Side-chain substitutions in a minibinder against a Micrococcales protein

The target is a mycothiol-dependent maleylpyruvate isomerase metal-binding domain-containing protein from Micrococcales, or possibly one domain of it.

Target sequence: MSDELLLTQLASEREHARHAVDGLTEAEMNAPLVPSGWTITRLLNHLAFDGEMFWISAVLGGDPEAIAELHNGWASRPMPGAEAVNIYRHQIRRSNRILAKVDLDDPPS

Starting binder, 65 residues: MLHDLIYRVELFDAVTRALVRAATGIPAEELARRRGFPPDYPRFGLTEADRREVERHYARALARR

Here is the predicted structure of the unmutated complex.
């Protein structure tokens, strides 16, 4: 799959996440969706830490700051849904700076 | 709606790993090891009960089409 197609799919998945959380209350953000207890807040933590920060910023980009933060134990924890949204937005911005330095086909998200 | 996000997470995870491979030429897990990460890096996973709940919810949404 081409780099451009993969970047387009990444943008699509980010947009789906944004749409899914738009307008939710804190109670909705933290309600269990499945028997094992996943919530929207925890899913956003996964996307932010395990996807954007880990795979893109740290592994793909080799970003020393992201690598150090992950070794210091950044992980999902109970938090307000609004905090998880802000963290995800932050990690998306970091990832985009990383991707802009790589020789990939445009467009970035 | 809310279950739509959980359904899409596996696709998101696959895309990020594929992007590592495409951008670097190195399998994502191998590059993670080179960056100093142990093989127990974070992964998303559903139990069988989780999967049934997600699939039941998604099947009902498709049936309404």

The site is largely helical. The binder's first helix lies across target residues that include Leu6, Leu10, Glu13, His46, Leu47 and Trp55. Its second helix and the following loop cover a hydrophobic patch around target Phe54 and Val59, and its third helix meets the target loop at Val34 to Ser36. All structures and effects on binding here are computed, not measured. Each mutant is compared with the parent sequence, meaning the best design so far.

1. L31Y alters the binder's second helix, where Leu31 rests against target Val59. The mutant ranks about level with the parent sequence and is not kept. Tyr31 still meets Val59, while binder Pro42 gains a contact with target Trp74 and binder Val20 and Arg35 lose theirs with target Leu60. The larger ring seems to offer no net advantage.

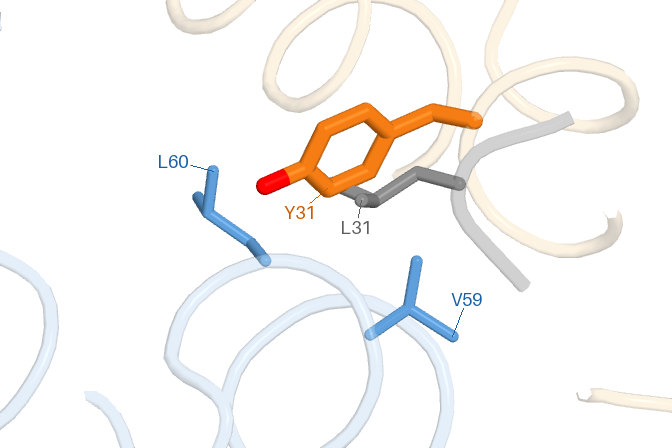
L31Y beside target Val59 and Leu60, with the old side chain in gray, the new one in orange and target residues in blue. Throughout, dashed lines are the polar contacts of just the one model drawn; a bond that most other predictions lack is treated as absent in the text.

2. F37I replaces a binder loop phenylalanine that touches target Phe54, Ala58, Val59, Ile67, Leu70 and His71. Predicted affinity is essentially unchanged, and Phe37 stays. Isoleucine holds most of this patch but gives up Val59 and His71. New contacts from binder Tyr41 and Pro42 may make up the difference.

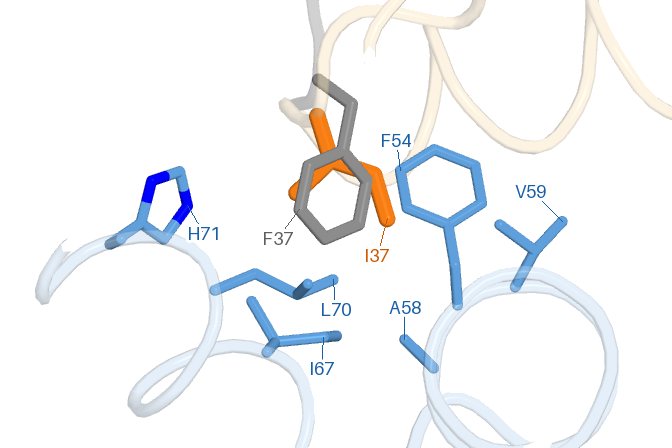
F37I among target Phe54, Ala58, Val59, Ile67, Leu70 and His71.

3. P42A removes a proline in the same loop that only grazes target Asp50. The ranking hardly moves, so the parent sequence stands. Ala42 lies against target Asp50 and Phe54, while binder Phe37 loses target Ala58 and Val59. The loop appears to trade some contacts for others.

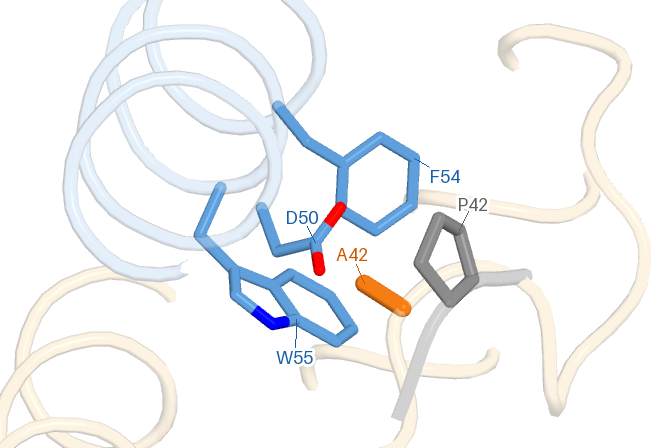
P42A with target Asp50, Phe54 and Trp55.

4. A23R puts a long, charged side chain in the first helix, where Ala23 touches target Leu60. Predicted binding is about as strong as before, and the mutation is dropped. Arg23 keeps the Leu60 contact, forms salt bridges with target Asp3 and Asp103, and hydrogen-bonds to the backbone of target Leu99. Such pairings may only just repay the cost of desolvating and immobilizing an arginine.

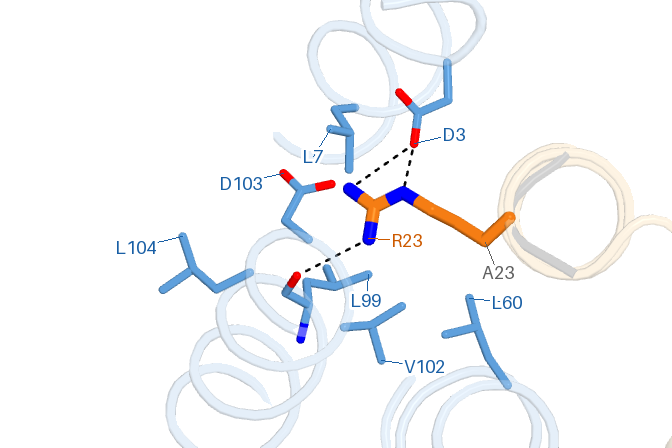
A23R with nearby target residues, including Asp3, Leu60, Leu99 and Asp103.

5. A22K lengthens the neighboring binder alanine, which is in marginal contact with target Asp3 and Leu6. The model finds the mutant about equally likely to bind, and Ala22 remains. Lys22 lies along target Ser2, Asp3 and Leu6 without forming a salt bridge, which suggests that extra packing here is worth little.

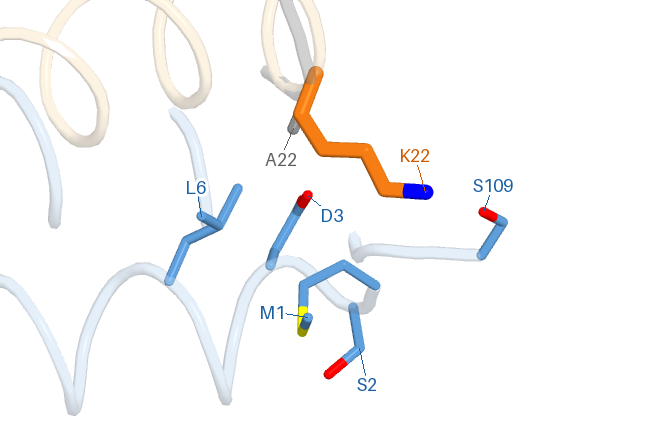
A22K near target Met1, Ser2, Asp3, Leu6 and Ser109.

6. V15I adds a carbon to binder Val15, which sits on target Gln9 and Leu10. Predicted affinity holds steady, and valine is retained. Isoleucine touches the same residues, so the added bulk apparently finds no new surface to cover.

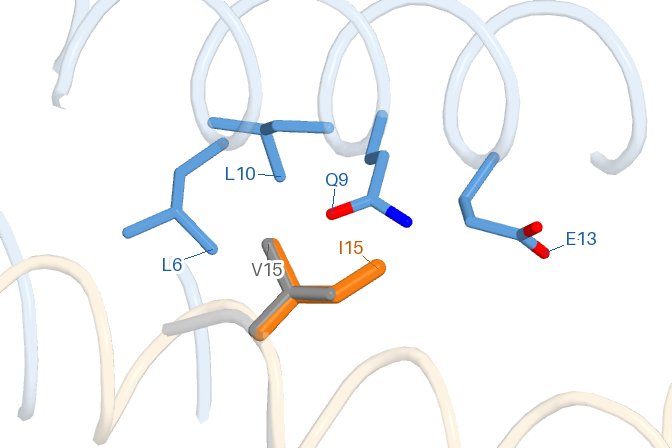
V15I against target Leu6, Gln9, Leu10 and Glu13.

7. R8A truncates a binder arginine that makes a salt bridge with target Glu13 and a hydrogen bond with target His16. The mutant ranks much like the parent sequence and is set aside. Ala8 still touches His16, but the polar interactions are gone. Their net contribution may be small, or new packing by binder Val15 and Thr16 may offset the loss.

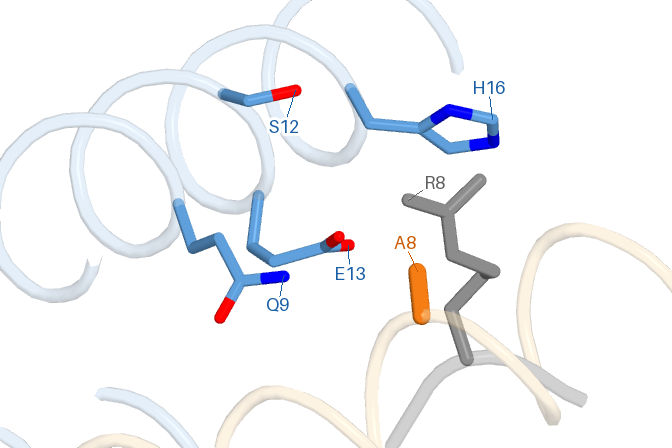
R8A with target Gln9, Ser12, Glu13 and His16.

8. F12Y adds a hydroxyl to binder Phe12, whose ring projects from the first helix among target Leu10, Glu13, Leu47, Gly51 and Glu52. Predicted affinity rises, and this mutant becomes the parent sequence. Tyr12 hydrogen-bonds to target Glu52 and Tyr88 and also touches target Arg14, keeping the old contacts apart from Gly51. The likely reason is that this pocket is partly polar: the ring suits its leucines, while the hydroxyl satisfies groups that phenylalanine cannot.

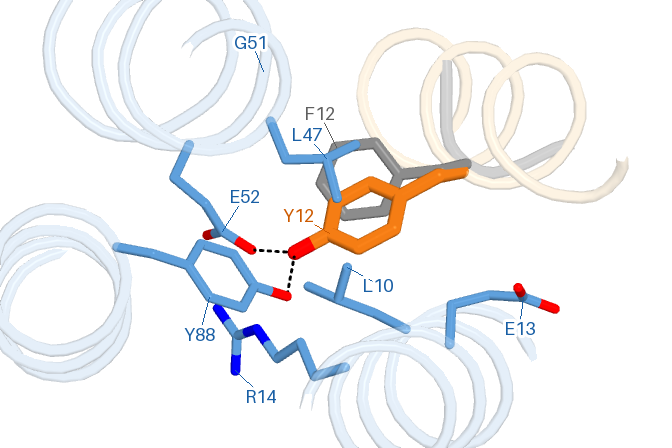
F12Y surrounded by target Leu10, Glu13, Arg14, Leu47, Gly51, Glu52 and Tyr88.

9. D4E extends binder Asp4, which lies just within reach of target His16, without altering its charge. No appreciable change in affinity is expected, and Asp4 stays. Glutamate engages His16 no more closely, probably leaving this position on the fringe of the interface.

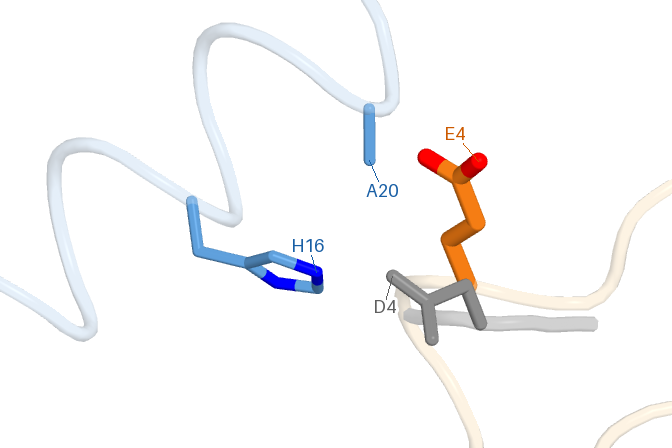
D4E near target His16 and Ala20.

10. H3R changes the start of the first helix, where His3 leans on target Leu33 and hydrogen-bonds to its backbone. The ranking is about the same, and the mutation is not adopted. Arg3 makes no lasting contact with the target, which implies that the histidine's interactions contribute little.

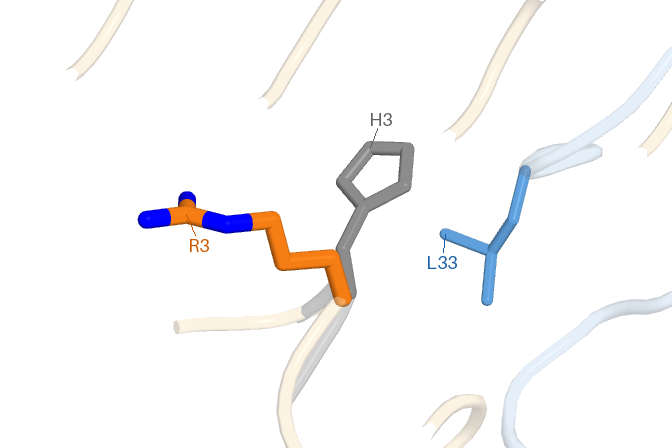
H3R beside target Leu33.

11. L46A shortens a binder loop leucine that merely brushes target Trp38. Predicted binding is weaker, so Leu46 is kept. The loop's contacts shift: the Ala46 backbone hydrogen-bonds to target His46, and the backbone of binder Phe44 to target Asp50. Meanwhile binder Tyr41 leaves target Trp55, and the third helix loses packing against target Val34 and Pro35. Leucine may therefore serve to hold the binder's own loop and helix in place.

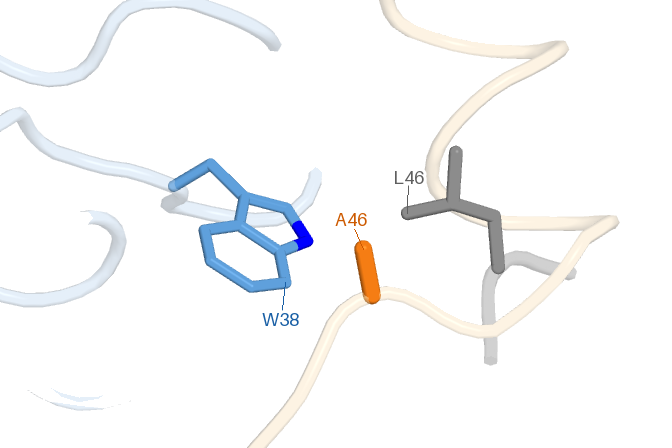
L46A near target Trp38, with the old binder superimposed on the new pose.

12. R17F exchanges binder Arg17, which lies against target Trp55, for an aromatic residue. The mutant ranks neither clearly better nor worse and is not carried forward. Phe17 also meets Trp55, so the ring and the arginine's long side chain may cover the tryptophan about equally well.

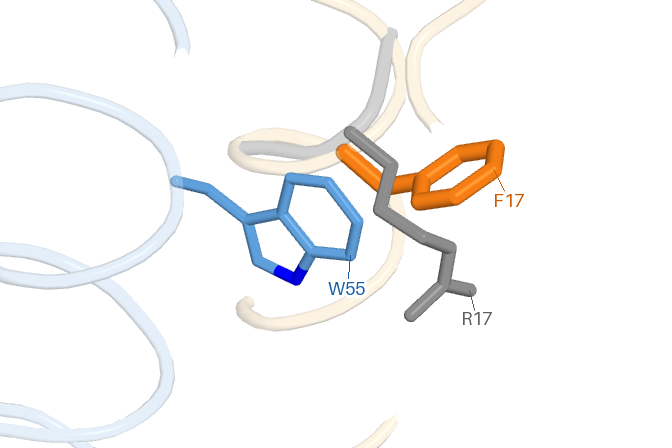
R17F against target Trp55.

13. H3Y returns to binder His3 and its contacts with target Leu33. This mutation is expected to enhance affinity, and it joins F12Y in the parent sequence. Tyr3 preserves the packing and the backbone hydrogen bond, and binder Leu5 now touches target Leu44. The contacts differ too little to explain the gain fully. Since arginine here was neutral, the benefit may come from a larger ring fitting Leu33 more snugly than histidine does.

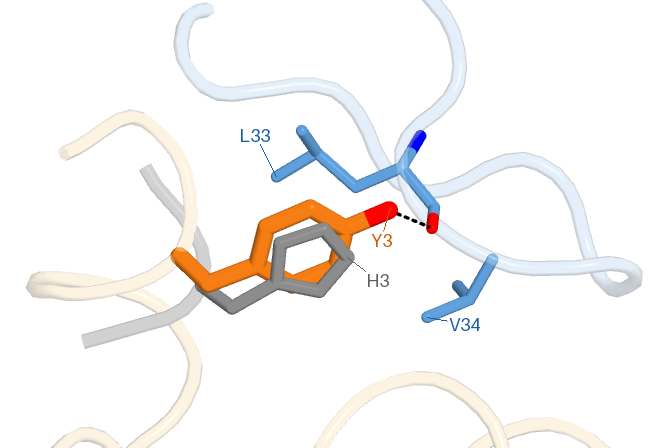
H3Y beside target Leu33 and Val34.

14. D13N neutralizes binder Asp13, which presses against target His46 and hydrogen-bonds to it. Predicted affinity falls, and aspartate is retained. Asn13 keeps a hydrogen bond but loses the packing, and contacts from binder Ile6, Ala32 and Glu53 to target Trp38, Trp55 and Pro35, respectively, also disappear. A carboxylate is plausibly the better partner for this histidine, especially if the latter carries some positive charge.

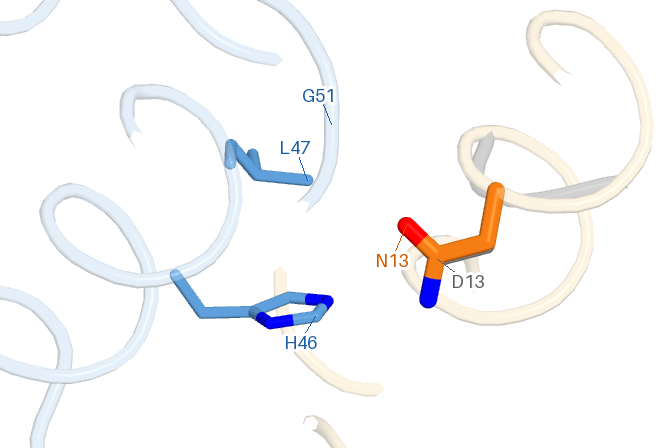
D13N with target His46, Leu47 and Gly51.

15. V54I enlarges a valine in the binder's third helix that scarcely reaches target Val34. Predicted binding stays about level, leaving the parent sequence as it is. Ile54 makes fuller contact with Val34, but binder Leu5 loses target Leu44, and these small changes may cancel.

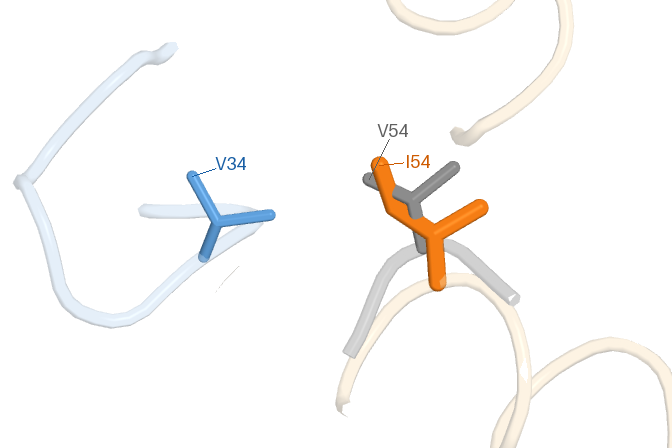
V54I next to target Val34.

16. R35V replaces an arginine in the second helix that hydrogen-bonds to the backbone of target Ala58, Val59 and Leu60 and lies against target Val59, Gly62 and Ile67. By the model, the mutant is less likely to bind, and it is discarded. Val35 still touches Val59 and Ile67, but its side chain cannot donate hydrogen bonds. Arginine probably caps the end of this target helix, where exposed carbonyls favor a positively charged donor.

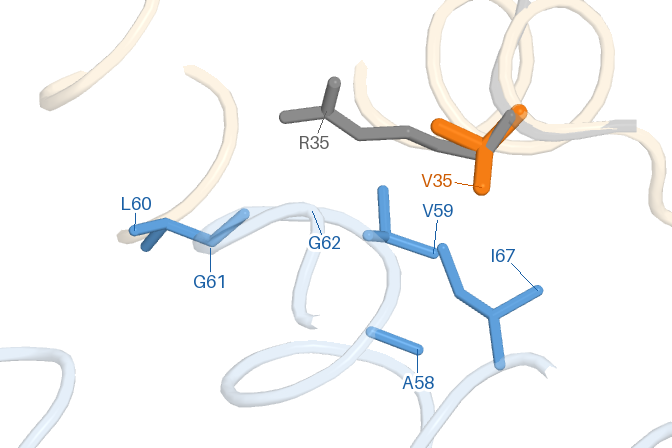
R35V alongside target Ala58 through Gly62 and Ile67.

17. T24Y places a large ring in the first helix, where Thr24 makes only slight contact with target Leu60. The ranking barely shifts, so Thr24 remains. Tyr24 rests on target Leu60 and Pro107 and hydrogen-bonds to the backbone of target Leu60 and Pro108. Binder Ala23 and Arg35 lose their own contacts with Leu60, so the tyrosine may displace as much as it adds.

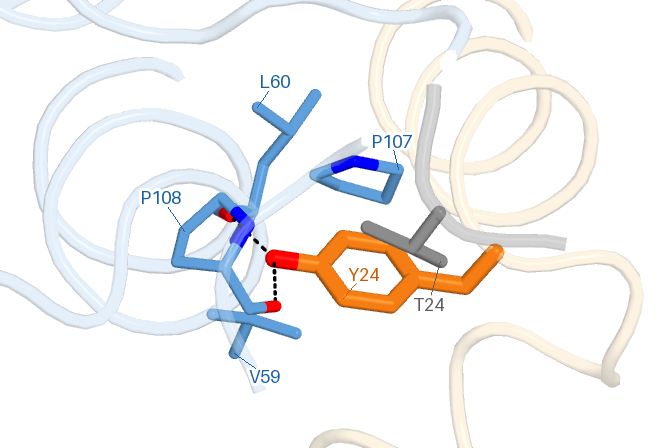
T24Y with target Val59, Leu60, Pro107 and Pro108.

18. M1Y changes the binder's first residue, a methionine that skims target Ala20. The mutant ranks worse and is not kept. Tyr1 finds no stable partner on the target, and binder Ile6 loses contact with target Trp38. The contacts offer no clear explanation for the decline.

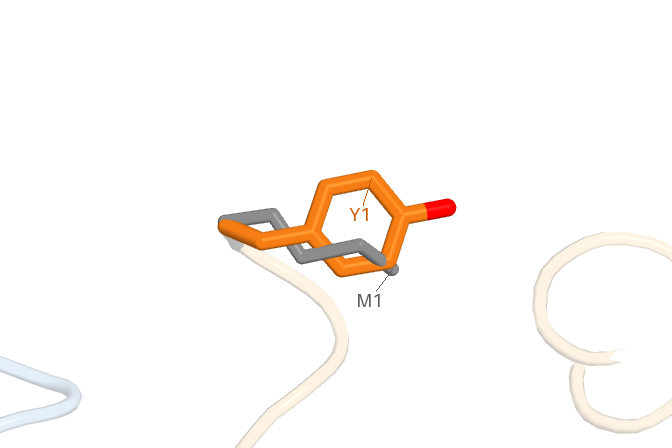
M1Y, with no target residue close enough to be drawn.

The best design is H3Y+F12Y. It ranks far better than the starting binder, and its interface is predicted with confidence.

Final sequence: MLYDLIYRVELYDAVTRALVRAATGIPAEELARRRGFPPDYPRFGLTEADRREVERHYARALARR

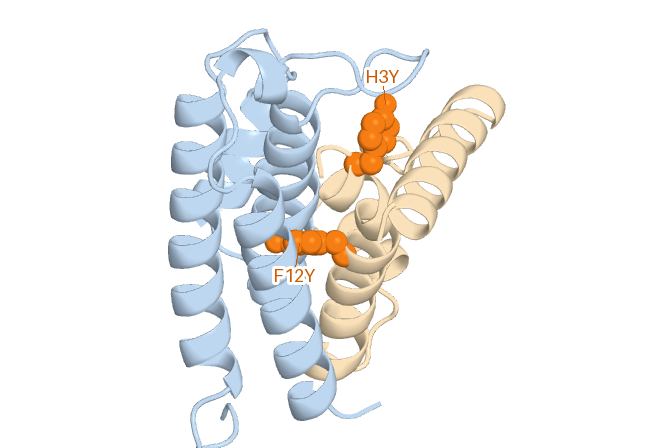
The final complex, with the target in pale blue, the binder in pale orange and the side chains introduced by H3Y+F12Y as orange spheres.

Against this target, the predictions favor side chains that combine packing with a well-placed polar group. Binder position 12 favors tyrosine, its ring against target Leu10 and Leu47 and its hydroxyl reaching target Glu52 and Tyr88. Position 3 also favors tyrosine, against target Leu33. Worth preserving are the aspartate at 13 facing target His46, the arginine at 35 facing the backbone of target Ala58 to Leu60, and the leucine at 46, which may support the binder's loop.

Around these, the binder covers hydrophobic surface at target Leu10, Phe54, Trp55 and Val59 with some latitude, since positions 15, 17, 31 and 37 each accept another bulky side chain. The predictions argue against neutralizing Asp13, shortening Arg35 or Leu46, and placing tyrosine at position 1. They give no clear reward for added contacts at binder positions 22, 23, 24 and 54, even when these include salt bridges.